An arginine lies partway along a strand of the target, a phage tail protein from Enterobacter roggenkampii, and the strand and first helix of a 77-residue minibinder both converge on it. Structures and outcomes here are all computed rather than measured, with each effect resting on how a predicted interface is rated.

The target sequence is MTAKYFAILTNQGAARLANAAALGTKLNLTQMAVGDANGTLPTPDPAQTKLINQKRIAPLNMLTVDPNNASQIIAEQIIPENEGGFWIREIGLYDDDGILIAVANCPETYKPLLQEGSGRTQTIRMILIVSGTSAITLKIDPSVVLATR

The binder starts as DLYVAIFSFMYEYGSKKGPDGKAYKYAKKIADKMTDILIKAAKTGDEKEIEKAKEEAERIWEENLKEIERLEKEDNQ

A model of the two together, with the target as the first chain:
């Protein structure tokens, strides 16, 4: 019954999302991080304030808010072919105050440092769906879809 | 009334042209299709529908891997 791979809001993330919804403001997501979790598949923990063992953090390459529904956020980061040399087992999404908003585990994937002849670019997409009215009740569902080669 | 669903997925491609290449543009189109499927399922609030959507998204990606590889070769010529 339990999903092996899933994403959650952190406790701080849930609080910030609820506050933004109550004030009619938007959560300003700015960075995505990846890490190797020290070699073992982690279980996302709502109390996390950072990744277990961050290997890369960078500004988002894309942030899309649905023009017809501001509660749909698509955040994307591209890890180019010339960056790598680490395993990815965890993913984190940070806001503009440096707060870890969401964290996911993933099937371990190696990002090579260099590939001769045909480098590999990896794109990581995180999608946050917040649906509701002025009455705020947060239900955190562990839902992760990871597509690798 | 307020529901939060979070999805994450990763995809890769081997094109020297990066985001300007045909492989990236095609892969992004498929990723957008997967995203639409996941969003529609999340809005139902039904855990079974979400699980079906995750499986469908993975199937769609796998069905398109050969075309992405073909476009990678075109970008790299």
């Amino acid at each position: 019954m339990t999903a092996k791979y899933f994403a959650i809001l952190t406790n701080q993330g849930a609080a910030r999302l609820a506050n933004a919804a109550a004030l009619g403001t938007k959560l300003n997501l700015t960075q995505m991080a990846v890490g190797d979790a020290n070699g073992t598949l982690p279980t996302p923990d709502p109390a996390q304030t950072k990744l277990i063992n961050q290997k890369r953090i960078a500004p988002l390459n894309m942030l899309t808010v649905d023009p017809n529904n501001a509660s749909q956020i698509i955040a994307e980061q591209i890890i180019p072919e010339n960056e790598g040399g680490f395993w990815i087992r965890e993913i984190g999404l940070y806001d503009d105050d440096g707060i870890l908003i969401a964290v996911a585990n993933c099937p371990e994937t190696y990002k090579p440092l260099l590939q001769e002849g045909s480098g590999r670019t990896q794109t990581i997409r995180m999608i946050l769906i917040v649906s509701g009215t002025s009455a705020i009740t947060l239900k955190i569902d562990p839902s992760v879809v990871l597509a690798t080669r | 009334d307020l529901y939060v669903a979070i999805f994450s997925f990763m995809y890769e491609y081997g094109s020297k042209k990066g985001p300007d290449g045909k492989a990236y543009k095609y892969a992004k189109k498929i990723a957008d299709k997967m995203t639409d499927i996941l969003i529609k399922a999340a809005k139902t609030g039904d855990e079974k529908e979400i699980e079906k959507a995750k499986e469908e998204a993975e199937r769609i990606w796998e069905e398109n891997l050969k075309e992405i590889e073909r476009l990678e070769k075109e970008d790299n010529q």

That arginine is the target's Arg125, which forms a salt bridge with binder Asp32. The binder's strand pairs, backbone to backbone, with the target from Thr121 to Ser131, and also bonds to the target's Lys139 and Val145. Its first helix lies over that paired stretch, and its second touches the site more sparsely.

Which better describes Y11K, a stronger binder than the starting design or a weaker one? A weaker one, by prediction. Tyr11, in the binder's strand, rests against the target's Thr123. Lysine keeps the backbone hydrogen bond but loses that packing, and binder Glu12 loses its bond to the target's Gln122. A broad ring probably covers this surface better than a flexible, charged chain.

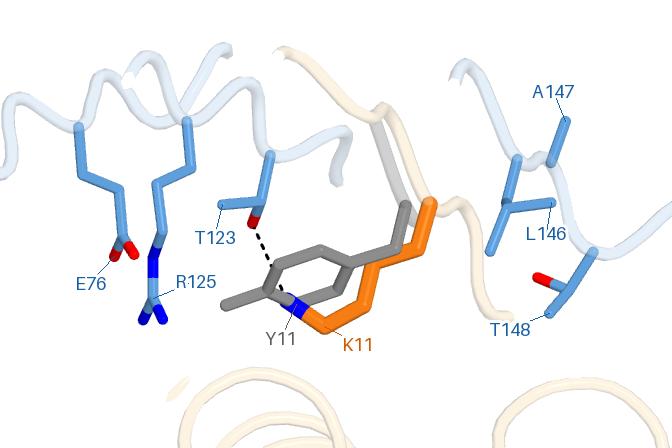
Y11K near the target's Thr123 and Arg125, with the old side chain gray, the new one orange and target residues blue. These views use one predicted model apiece and draw its polar contacts as dashes; the text goes by what most predictions agree on, which may be fewer bonds.

Would L2F compromise the binder's hold? Unlikely; the predicted hold stays about the same. Near the start of the binder's strand, Leu2 touches the target's Val130, Ile136 and Leu138. Phenylalanine keeps Val130 and trades the others for Gly132, suggesting some freedom at this end. Leucine stays.

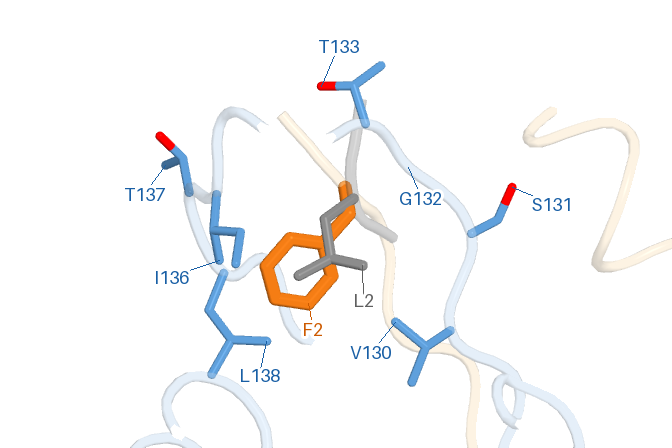
L2F beside the target's Val130, Gly132, Ile136 and Leu138.

Is binding enhanced by E72L? No, it is predicted to diminish. Glu72, on the binder's second helix, forms a salt bridge with the target's Arg120, while leucine finds no lasting partner. Binder Trp61 gains contact with the target's Leu146, but that apparently cannot make up for the lost charge pair.

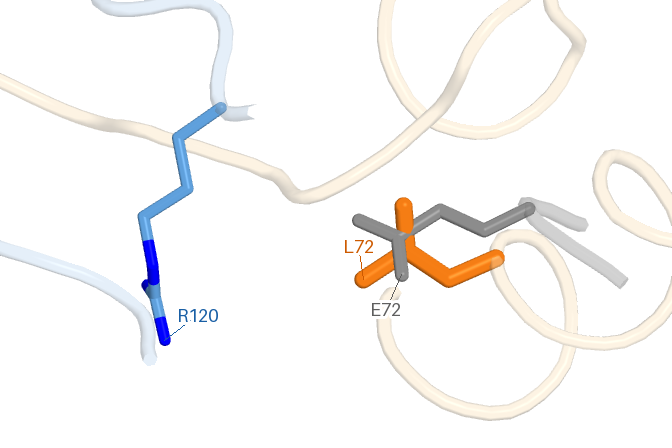
E72L with the target's Arg120.

How does Y13T bind compared with the best design so far? More tightly, in the model. At the far end of the binder's strand, Tyr13 lies against the target's Thr121 and shares a backbone hydrogen bond with it. Threonine keeps only the bond, so the contacts do not explain the gain. One possibility is that a side chain branched close to the backbone favors the strand shape. Y13T is carried forward.

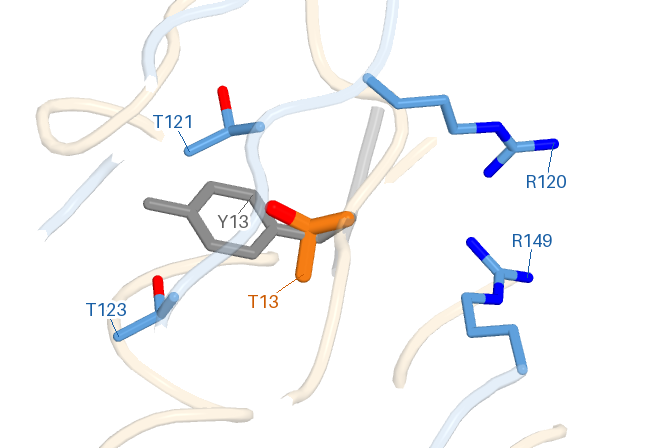
Y13T near the target's Arg120, Thr121 and Thr123.

If I39K and E69K were the only differences, would binding remain the same? No, it is expected to decrease. Ile39, on the binder's first helix, nestles against the target's Gln72, Ile74, Ile127 and Ile129. Lysine hydrogen-bonds to Gln72 but gives up Ile74 and Ile127. On the second helix, Glu69 only grazes the target's Arg149, and lysine puts a like charge near it. Lost nonpolar packing and repulsion are both plausible causes, and this step cannot separate them.

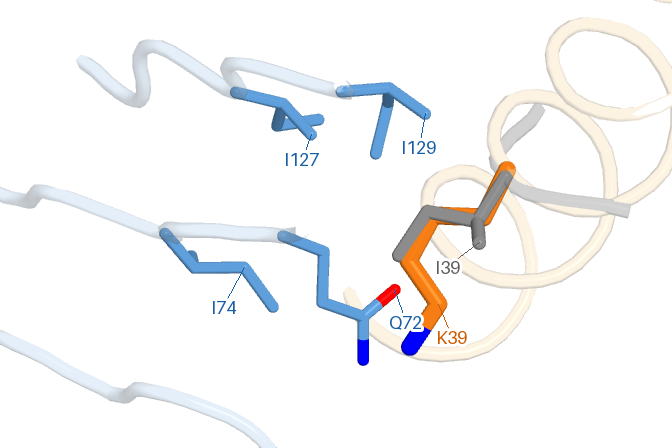
I39K among the target's Gln72, Ile74, Ile127 and Ile129.

Is the pair A5Y and E12S an upgrade or a downgrade? A predicted upgrade. In the binder's strand, Tyr5 keeps alanine's backbone bond to the target's Ile129 and adds packing on Asp141. Glu12 touches the target's Arg120, Gln122 and Arg149, hydrogen-bonding to Gln122; serine stays against Gln122 and bonds to Arg120 instead. Binder Met10 also reaches the target's Ile91, and binder Tyr11 gains a backbone bond to Gln122. The strand may be seating more closely, though neither replacement can be credited alone. Both are carried forward.

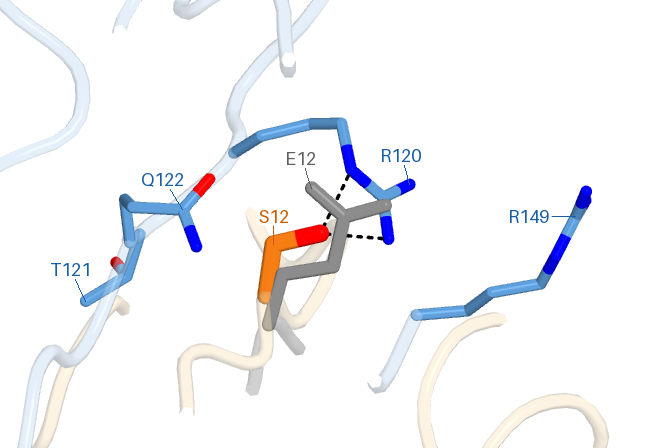
E12S beside the target's Arg120, Gln122 and Arg149.

Does M10Q make a stronger binder or a weaker one? Neither; the two are modelled as about equivalent. Met10 reaches from the binder's strand to the target's Ile88, Ile91, Cys106, Thr109 and Ile124. Glutamine keeps only Ile124 but hydrogen-bonds to the target's Gln122, which may offset the lost packing. Methionine stays.

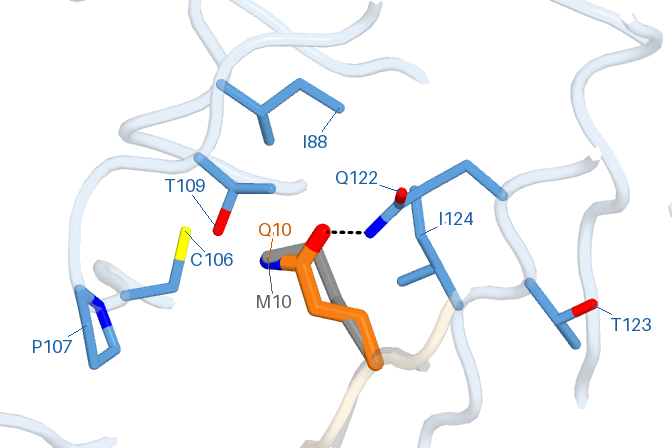
M10Q near the target's Ile88, Cys106, Thr109, Gln122 and Ile124.

Is S8A likely to loosen the hold? No, the computed hold hardly changes. Ser8, midway along the binder's strand, makes backbone bonds to the target's Val144 and Leu146. Alanine keeps the latter and packs against the target's Met126 and Val145, so the hydroxyl seems dispensable. The replacement is not adopted at this step.

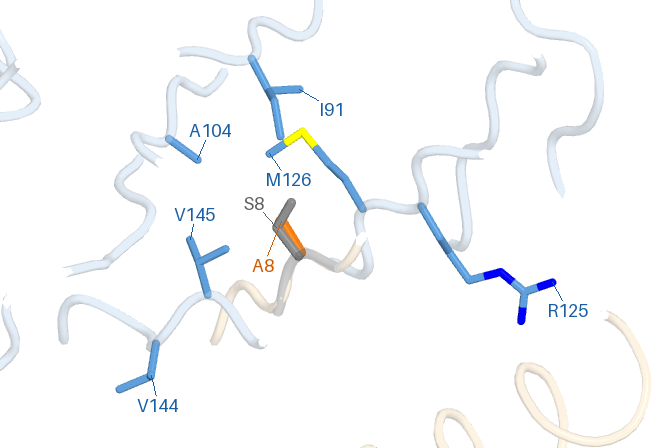
S8A beside the target's Met126, Val144 and Val145.

Does K43R enhance binding? No, predicted binding is essentially unaltered. On the binder's first helix, lysine and arginine both hydrogen-bond to the target's Gln72, as either long, positive side chain can. Binder Ile39 slips off the target's Ile74 without evident cost. The best design so far stands.

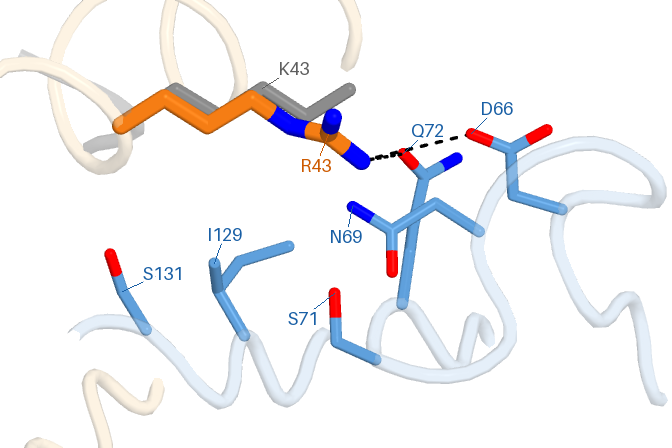
K43R near the target's Asp66 and Gln72.

How does E72K compare with the best design so far? It is predicted to bind far more weakly. The salt bridge to the target's Arg120 disappears, and lysine makes no stable contact. The binder's strand also loses backbone bonds from Ile6, Ser12 and Thr13 to the target's Ser143, Arg120 and Thr121, respectively. Both leucine and lysine remove the charge pair, but lysine also presents a positive charge to an arginine, which may explain its larger cost.

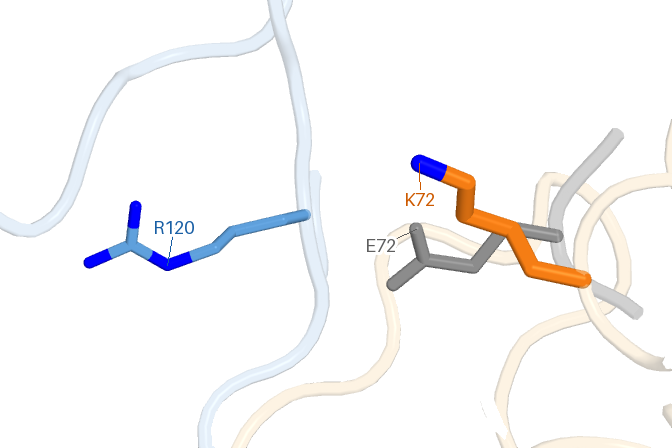
E72K with the target's Arg120.

With Y3I, Y11E, K54F and E58Q together, would binding stay the same? No, the model has it falling sharply. In the binder's strand, Ile3 preserves tyrosine's contacts with the target's Ser131 and Lys139, but Glu11 loses the packing on Thr123 and the bond to Gln122. On the second helix, Phe54 touches the target's Val144 as lysine does, while Gln58 only brushes Leu146, where glutamate packs. The loss of binder Tyr11 echoes Y11K, but the blame cannot be assigned to any single replacement.

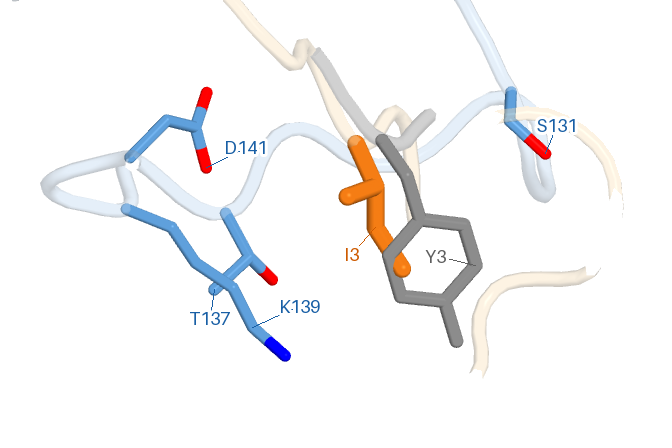
Y3I near the target's Ser131, Lys139 and Asp141.

Is T13V an upgrade or a downgrade? A sideways move, by prediction. Valine keeps the binder's backbone bond to the target's Thr121. It resembles threonine in shape but has no hydroxyl, supporting the idea that compact branching matters here more than polarity. Threonine stays.

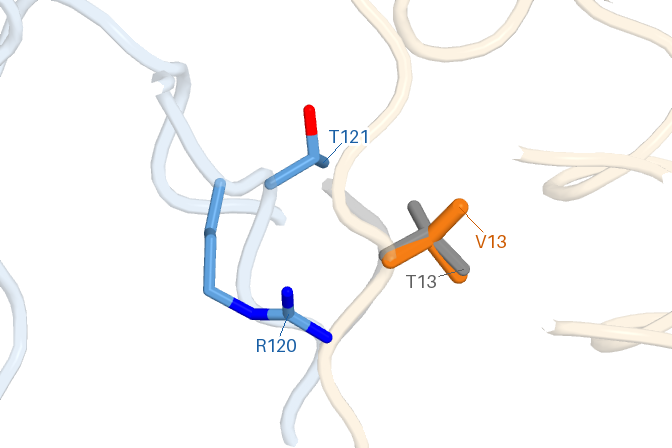
T13V beside the target's Arg120 and Thr121.

Do I6L and D32A together give a stronger binder or a weaker one? A much weaker one is predicted. Ile6, in the binder's strand, fits against the target's Ala7, Ile8, Leu9 and Leu128. Leucine trades Leu9 for Met126 and loses a backbone bond to the target's Ser143. On the first helix, alanine cannot make Asp32's salt bridge and scarcely reaches the target's Arg125. Altered strand packing, the missing charge or both could be responsible.

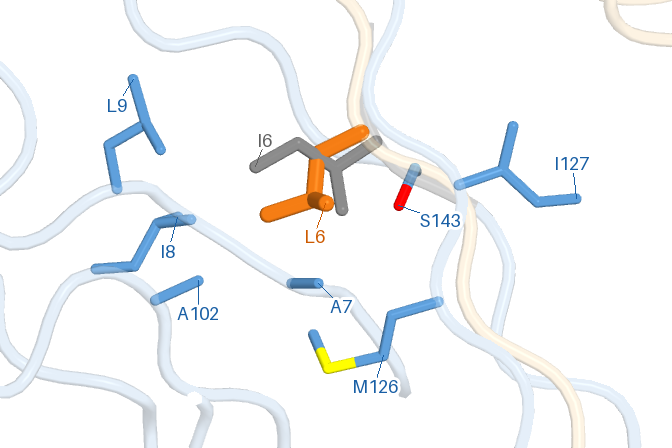
I6L among the target's Ala7, Ile8, Leu9, Met126 and Ser143.

Would D1Q with L2D compromise the hold? Probably not; the modelled hold is about the same. At the binder's tip, Gln1 loses aspartate's backbone bonds to the target's Thr133 and just grazes Ser131. Asp2 touches the target's Ile136, giving up leucine's packing on Val130 and Leu138 and its backbone bonds to Thr137 and Lys139. These contacts seem to contribute little, in keeping with L2F. Neither replacement is kept.

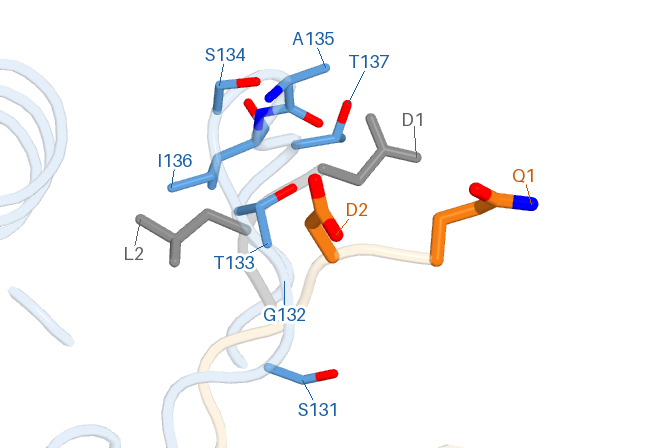
L2D and D1Q near the target's Ser131, Thr133, Ile136 and Thr137.

Is binding enhanced by M10H? No, computed binding is diminished. In the binder's strand, histidine hydrogen-bonds to the target's Thr109 and Gln122 and packs on Thr109 and Ile124, but leaves methionine's partners Ile88, Ile91 and Cys106. Glutamine loses those too without penalty, so lost packing cannot be the whole reason. A rigid ring may fit less well than either flexible chain.

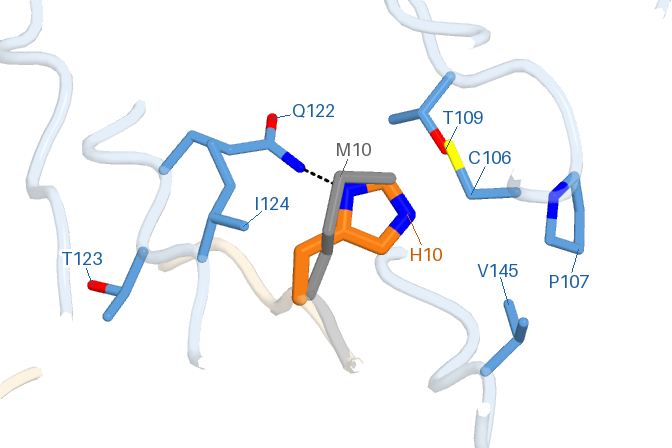
M10H near the target's Cys106, Thr109, Gln122 and Ile124.

How does a variant with Y3H, S8A, P19I and K43R bind compared with the best design so far? More tightly, according to the prediction. In the binder's strand, His3 keeps tyrosine's contacts and adds packing and a hydrogen bond with the target's Asp141, while Ala8 retains serine's backbone bonds. In a binder loop, Ile19 settles on the target's Ile78, which proline hardly reaches. Binder Arg43 keeps the bond to the target's Gln72 and now forms a salt bridge with Asp66. S8A and K43R each make little difference alone, which points toward Y3H, P19I or a combined effect without settling the matter. All four are carried forward.

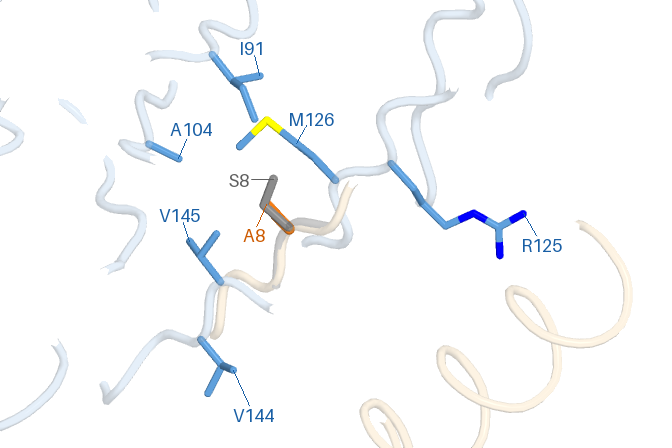
S8A near the target's Met126, Val144 and Val145.

This variant is the best design overall, carrying Y3H, A5Y, S8A, E12S, Y13T, P19I and K43R. It is predicted to bind far better than the start, and its interface is modelled with confidence.

Its sequence is DLHVYIFAFMYSTGSKKGIDGKAYKYAKKIADKMTDILIKAARTGDEKEIEKAKEEAERIWEENLKEIERLEKEDNQ

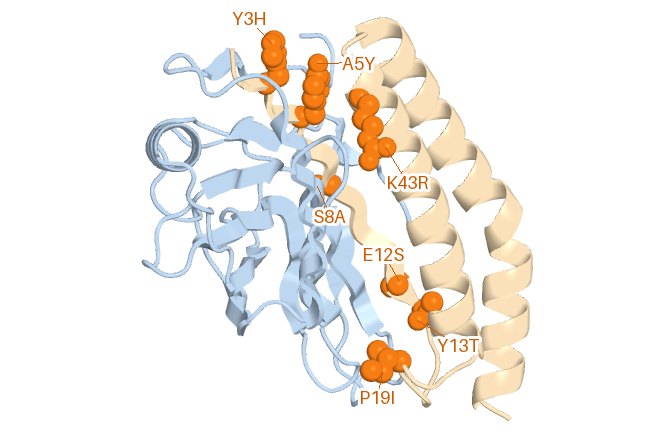
The whole final complex, with the target pale blue, the binder pale orange and side chains that differ from the start as orange spheres.

What, then, does this target want from a binder? The predictions favor a strand paired along the target from Thr121 to Ser131, with tyrosine at binder position 11, compact threonine or valine at 13, and flexible methionine or glutamine at 10. They favor glutamate at binder position 72, facing the target's Arg120. Less certainly, since the evidence comes from combined replacements, they favor keeping the binder's Ile6 and Ile39 on their nonpolar patches and Asp32 against the target's Arg125. The same caution applies to binder His3 and Tyr5 beside the target's Asp141, Ser12 beside its Arg120, and Ile19 on its Ile78.

The binder's tip appears tolerant, position 8 accepts serine or alanine, and position 43 accepts lysine or arginine. The predictions argue against a charge in place of binder Tyr11, histidine at position 10 and the loss of Glu72, above all when a positive charge takes its place.